# A minibinder against a Lachnospiraceae PTS EIIB protein

The target is a PTS EIIB type-3 domain-containing protein from Lachnospiraceae, possibly one domain of the full protein.

Target sequence: MKRIVLICMSGLSTNLLVNKMKRTAKERGIEAEICAMSELAFTRYEKPTDVLLLGPQVSFRLEEMKQKLCPAGVRVALIEPENFARMDAEAVLQQAMEA

Starting binder: SSGEDEREKEKMFALIRELFKLSREALAILGGEDDEEKQEEEFRMMQRKIKSAEAARKYQRIQAAFARVLIEQLPPEKRRELMRRLEELERRAQ

Here is the predicted structure of the unmutated complex.
Amino acid sequence: MKRIVLICMSGLSTNLLVNKMKRTAKERGIEAEICAMSELAFTRYEKPTDVLLLGPQVSFRLEEMKQKLCPAGVRVALIEPENFARMDAEAVLQQAMEA
Amino acid sequence: SSGEDEREKEKMFALIRELFKLSREALAILGGEDDEEKQEEEFRMMQRKIKSAEAARKYQRIQAAFARVLIEQLPPEKRRELMRRLEELERRAQ
Repeated sequence: MKRIVLICMSGLSTNLLVNKMKRTAKERGIEAEICAMSELAFTRYEKPTDVLLLGPQVSFRLEEMKQKLCPAGVRVALIEPENFARMDAEAVLQQAMEA
Repeated sequence: SSGEDEREKEKMFALIRELFKLSREALAILGGEDDEEKQEEEFRMMQRKIKSAEAARKYQRIQAAFARVLIEQLPPEKRRELMRRLEELERRAQ
């Protein structure tokens, strides 16, 4: 089970992306738990996280979050702006599943 | 930082604010959320964290790329209108 968290600007487009990612994972037989939340909510999030994906508008947080979270085993990556803007769930899921 | 670096950083911040507006407009047309207050808070957080012109320009490029792809998905009339505005902002970033 891979636990994937997206930190993005909240809104309809983020929810749609997460829902599309869930469908893609199910269709591909990938065991993943996928959710989106604010950075504040993430500081209170109790579940272990394997991958943290940042949306384009929070990209300025990338290096600080890598520094804080990589020692805890969390892979932090920026969602490519094009993939987020197009709601390309397959591409974003592939970014999350990279080793 | 030098006065030249600070002036360039502030120029980039002004352009980033306009890119936020363009992206918000495009997202609203595509059915996305339009939350101006939350966007303003995120802009202020970005301003506090970005300390150099180099960092501001890197962030500006990411926001421009995001806005461009959103605008490309709009109906032709709205796409043309917002793309014209984006191209003007990108000229100013030069």

The site spans three stretches of the target: M9 to L16, P56 to E64, and L78 to M87. The binder meets them mainly through its second and third helices. All structures and binding effects described here are computed predictions, not laboratory measurements.

Each candidate carries binder mutations made on the current lead, which is initially the starting binder.

## Binder contacts with target A85, Q57 and P56

Q: Binder L70, in helix 3, rests against target A85. What does L70M do?

A: It is predicted to be harmful, so L70 stays. Methionine still reaches A85, and the contacts alone do not explain the loss.

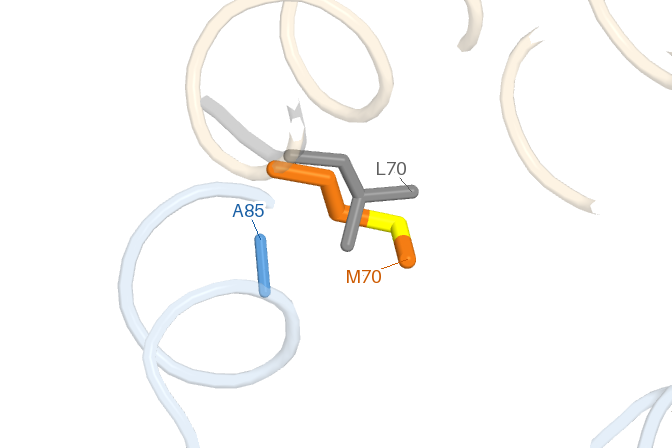
L70M beside target A85, with the old side chain gray, the new one orange and the target blue. Only one of the repeated predictions is pictured each time, with dashes for its possible hydrogen bonds; the text goes by what most predictions agree on, which may be fewer bonds.

Q: F20, in binder helix 1, lies against target Q57. How does F20D fare?

A: The mutation is predicted to be very harmful and is dropped. No reliable binding arrangement emerges, probably because a short, charged side chain cannot cover Q57 as the ring does.

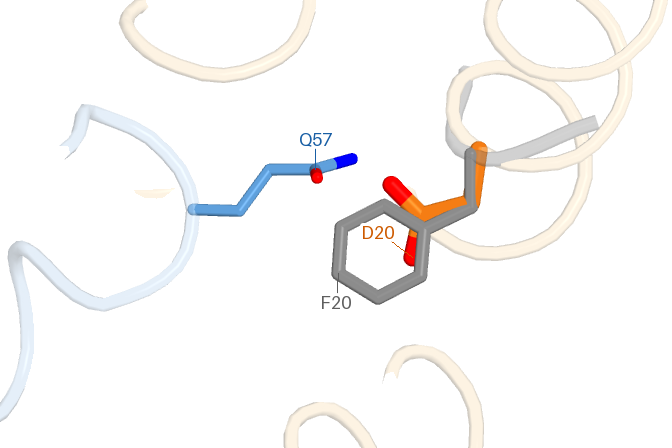
F20D overlaid on the current lead's pose, near target Q57.

Q: Binder loop residue G32 grazes target L12 and S13, while I62 in helix 3 contacts target P56. What follows from G32S with I62L?

A: Together they are predicted to be very harmful, and neither is kept. The binder's placement becomes uncertain. Lost loop flexibility or altered branching beside P56 could be responsible.

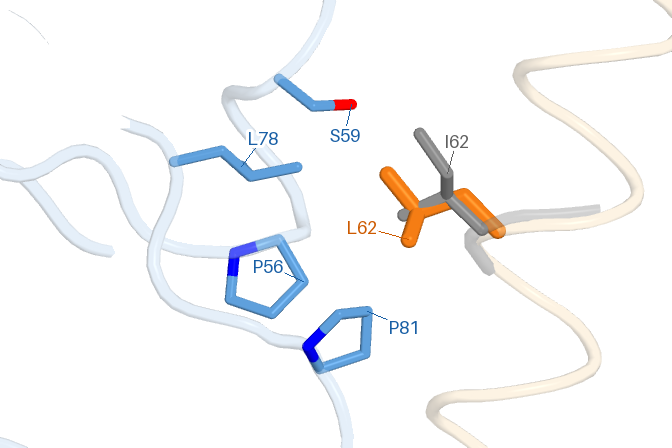
I62L superimposed on the current lead's pose, with target P56, S59, L78 and P81.

## Around target F60 and P81

Q: Binder K49, in helix 2, touches target F60 and forms a salt bridge with E64, close to the like-charged R61. What if K49G accompanies I62N, which replaces the isoleucine on target P56?

A: This candidate is predicted to be harmful and is set aside. G49 only brushes F60, N62 skims target S59, L78 and P81, and binder M45 loses F60. Thinner packing is a plausible cause, though neither mutation is isolated here.

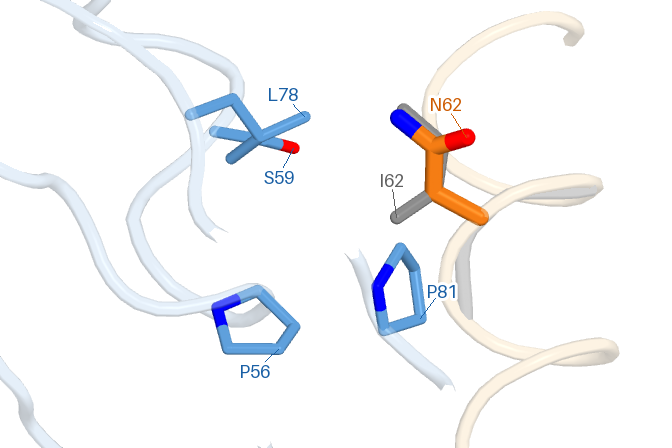
I62N among target P56, S59, L78 and P81.

Q: M46, in binder helix 2, also presses on target F60. What is the effect of M46E?

A: It is predicted to be severely harmful, so methionine remains. The complex has no dependable pose, suggesting that a carboxylate is a poor partner for this aromatic surface.

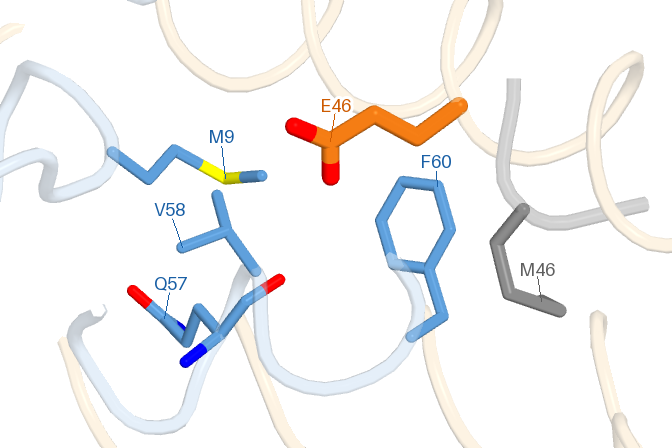
M46E with target M9, Q57, V58 and F60.

Q: In binder helix 3, A65 just reaches target P81, and F66 sits among target P56, Q57, F84 and A85. What happens with A65W and F66I?

A: The pair is predicted to be very harmful, and the current lead stands. The binder cannot be placed with confidence. Isoleucine may underfill the space that held the ring, or tryptophan may crowd P81; this candidate cannot separate the two.

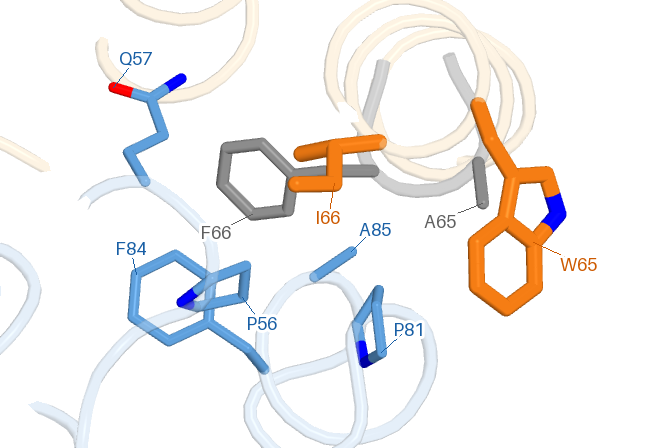
F66I and A65W with target P56, Q57, P81, F84 and A85.

Q: Binder Y59, in helix 3, lies against target Q57 and F60 and hydrogen-bonds to the Q57 backbone. How does Y59R compare?

A: Arginine is predicted to be very harmful and is not retained. No convincing pose results. Its flexible, charged chain probably cannot reproduce a flat ring with a precisely placed hydroxyl.

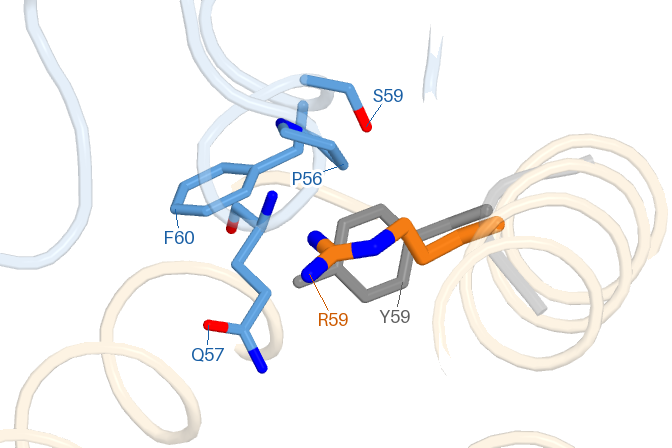
Y59R laid onto the current lead's pose, beside target P56, Q57, S59 and F60.

Q: Binder A65 has only a glancing contact with target P81. What does A65F do on its own?

A: It is predicted to be harmless but no real gain, so alanine stays. The ring meets target P81 and E82, and binder L27 picks up target L12, while binder I62 leaves target P56. These gains and losses may cancel.

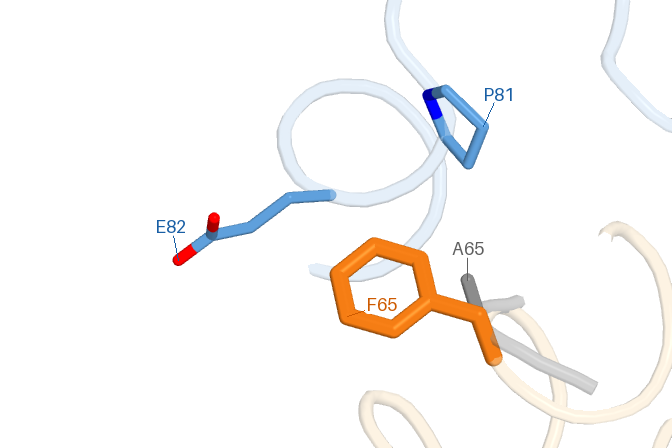
A65F next to target P81 and E82.

Q: Suppose binder M46, which leans on target F60, is given an aromatic side chain. How does M46W fare?

A: Tryptophan is predicted to be severely harmful and is discarded. The binding geometry is left unresolved. Taken with M46E, this suggests that the position needs a side chain that is slim and flexible as well as nonpolar.

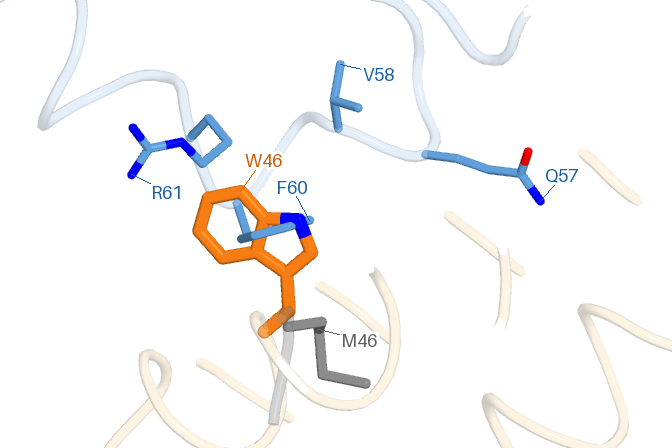
M46W overlaid on the current lead's pose, with target Q57, V58, F60 and R61.

Q: V69, in binder helix 3, contacts target E82, A85 and R86. What comes of adding a carbon through V69L?

A: The change is predicted to be very harmful, so valine is kept. Leucine meets target P81 and E82 but no longer A85 or R86. Binder I62 loses target P56, and binder E72 loses its salt bridge to R86. The longer side chain probably shifts how the helix sits.

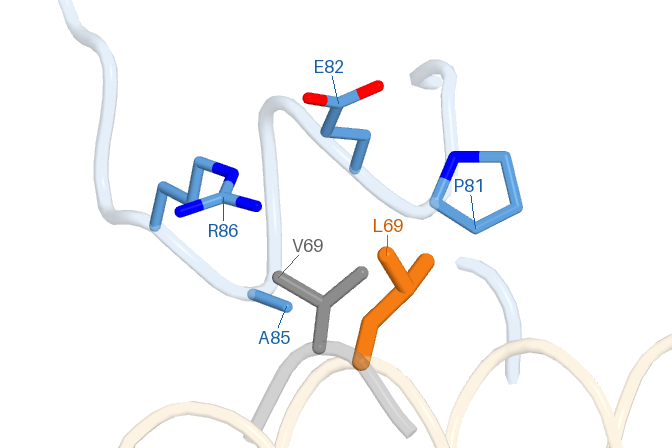
V69L among target P81, E82, A85 and R86.

## Binder loops near target G11 and F60

Q: Binder loop residue E33 touches target G11 and hydrogen-bonds to its backbone, while binder M46 rests on target F60. What do E33N and M46Q do together?

A: They are predicted to be very harmful, and both are dropped. No trustworthy arrangement is found. Asparagine may be too short to reach G11, and glutamine may be too polar for F60, but the share of each is unknown.

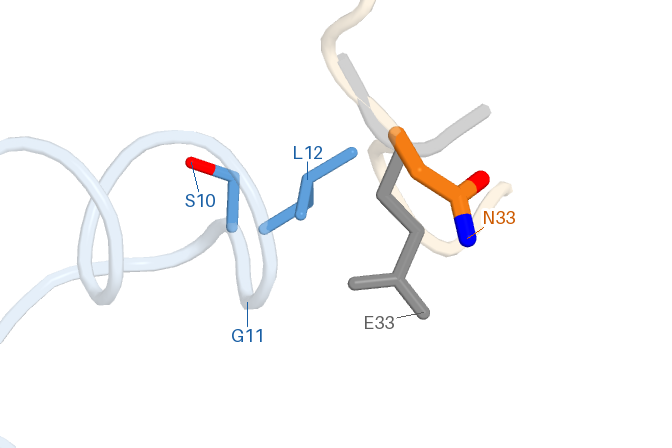
E33N near target S10, G11 and L12.

Q: Binder F20 covers target Q57, and binder loop residue I50 contacts target F60. What is the result of F20N with I50P?

A: The current lead stays, since this combination is predicted to be severely harmful. Both new residues merely graze their partners, and binder K49 moves away from target F60, R61 and E64. Binder Y59 gains target S59, but binder R48 approaches the like-charged R61. Reduced cover over Q57 and F60 is a likely cause.

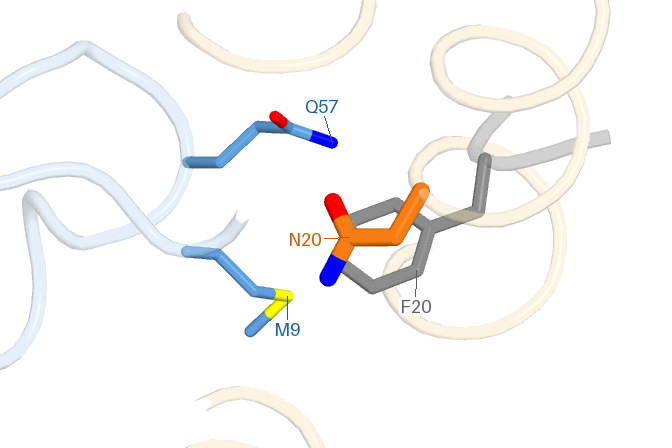
F20N with target M9 and Q57.

## Helix 3 along target P56

Q: Binder F66 nestles against target P56, Q57, F84 and A85. What does adding a hydroxyl with F66Y do?

A: It is predicted to be very helpful, and this candidate becomes the current lead. Tyrosine keeps the same partners, and binder A65 now packs against target P81. No new hydrogen bond appears, so the contacts do not fully explain the size of the gain; the helix may seat more snugly.

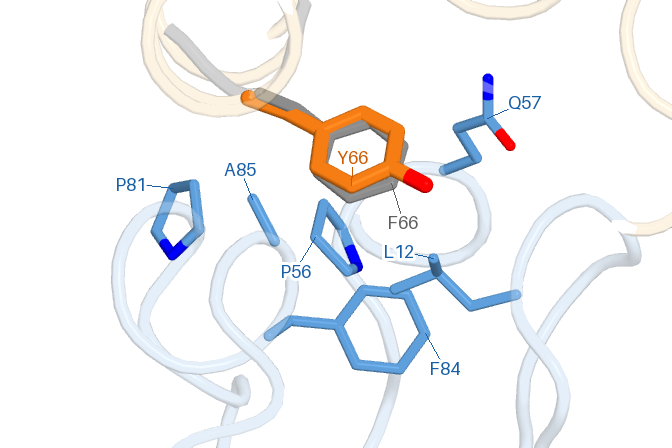
F66Y among target L12, P56, Q57, P81, F84 and A85.

Q: In the current lead, which now carries Y66, binder I62 touches target P56 and S59. How does I62S fare?

A: Serine is predicted to be very harmful and is not kept. The binder's position becomes unreliable, probably because a small polar group leaves a gap beside the proline ring.

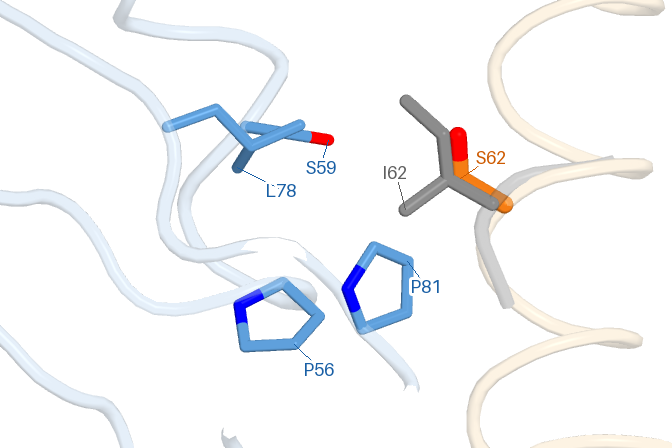
I62S superimposed on the current lead's pose, with target P56, S59, L78 and P81.

Q: What if that same isoleucine, on target P56 and S59, is changed through I62N alone?

A: This too is predicted to be very harmful, leaving I62 in place. Asparagine only skims S59, and binder A65 loses target P81. The position appears to need nonpolar bulk, and the earlier I62L pairing leaves open whether the exact shape also matters.

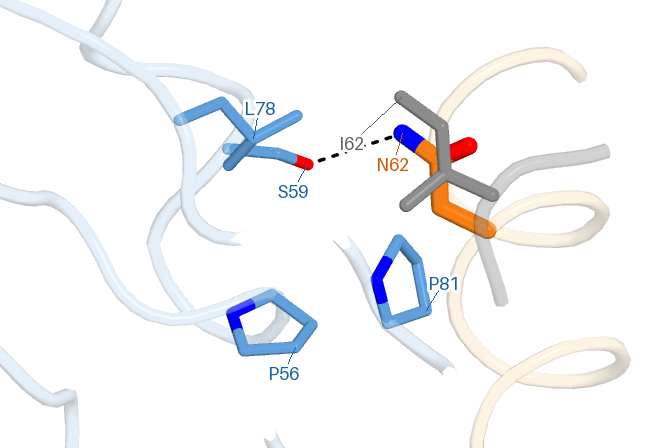
I62N beside target P56, S59, L78 and P81.

Q: Binder Q63, in helix 3, hydrogen-bonds to the backbone of target P56 and lies against Q57. What follows from Q63E?

A: Glutamine stays, because the swap is predicted to be severely harmful. No settled pose emerges. Glutamate has nearly the same shape but lacks the amide's donor hydrogens, so it probably cannot bond to the P56 carbonyl.

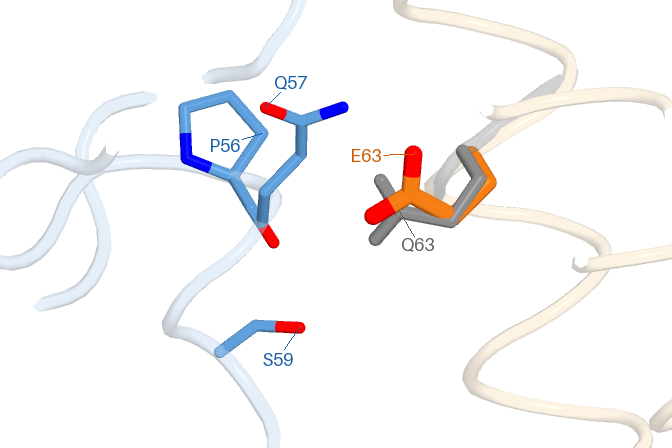
Q63E laid onto the current lead's pose, near target P56, Q57 and S59.

## The target's M9 to L16 stretch

Q: G31, in binder helix 1, has no consistent contact with the target. What is the effect of G31F?

A: The mutation is predicted to be helpful and joins Y66 in the current lead. The ring reaches target S13, L16 and M87, and binder E33 gains hydrogen bonds to the backbone and side chain of S13. Phenylalanine probably covers unused surface while steadying the neighboring loop.

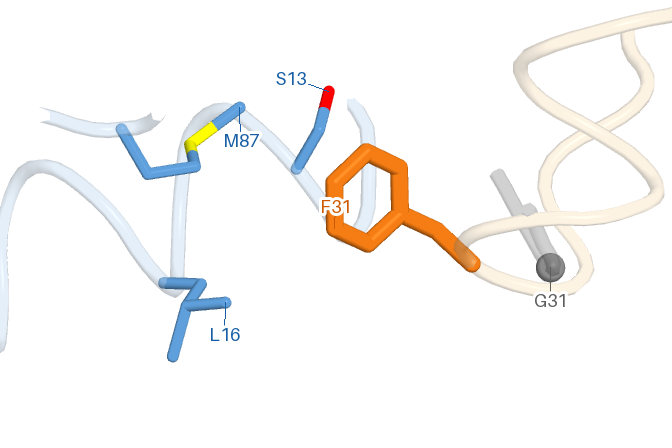
G31F with target S13, L16 and M87.

Q: In binder helix 2, Q39 touches target M9, and E42 touches target M9 and F60. What do Q39F and E42M do together?

A: The pair is predicted to be helpful, and both are carried forward. F39 stays on M9, while M42 spans target M9, Q57, V58 and F60. Binder K38 gains a hydrogen bond to the target S10 backbone, and binder I62 reaches target L78 and P81. In exchange, binder Q63 stops packing against Q57 and binder E72 loses its salt bridge to target R86. Nonpolar side chains likely suit the patch around M9 better, though neither mutation can be credited alone.

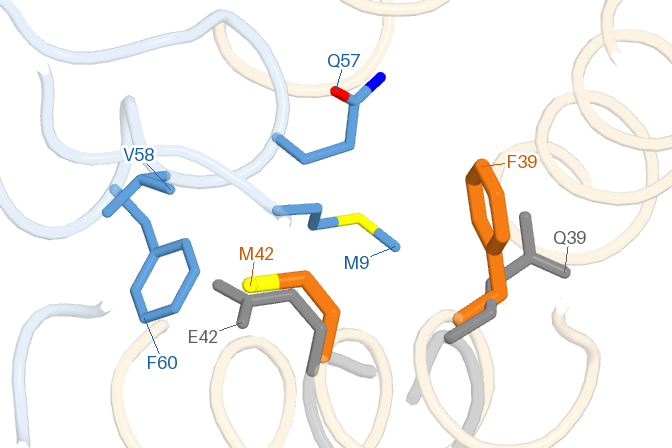
E42M and Q39F with target M9, Q57, V58 and F60.

## The whole interface

The best design overall carries G31F, Q39F, E42M and F66Y. It is predicted to bind far better than the starting binder, and its interface is modelled with confidence.

Final binder: SSGEDEREKEKMFALIRELFKLSREALAILFGEDDEEKFEEMFRMMQRKIKSAEAARKYQRIQAAYARVLIEQLPPEKRRELMRRLEELERRAQ

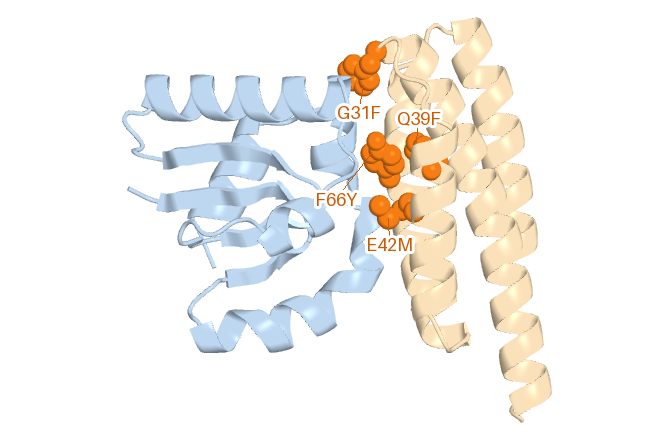
The final complex, with the target pale blue, the binder pale orange and the side chains that differ from the start as orange spheres.

The predictions favor a binder that closely covers target P56, Q57 and F60. That means aromatic rings at binder F20, Y59 and Y66, isoleucine at 62 and a flexible methionine at 46, with Y59 and Q63 supplying hydrogen bonds to the target backbone. Beside target A85, they prefer compact valine at binder position 69 and leucine at 70.

They also favor more nonpolar cover toward the target's first stretch: binder F31 on target S13 and M87, and binder F39 and M42, assessed only as a pair, around target M9. Binder E33 and K38 add hydrogen bonds nearby. Binder position 65 tolerates phenylalanine without benefit.

The changes to avoid, by these predictions, are polar or charged replacements at binder positions 20, 46 and 62, a charge at 59 or 63, and extra bulk at 46 or 69, where the fit already appears close.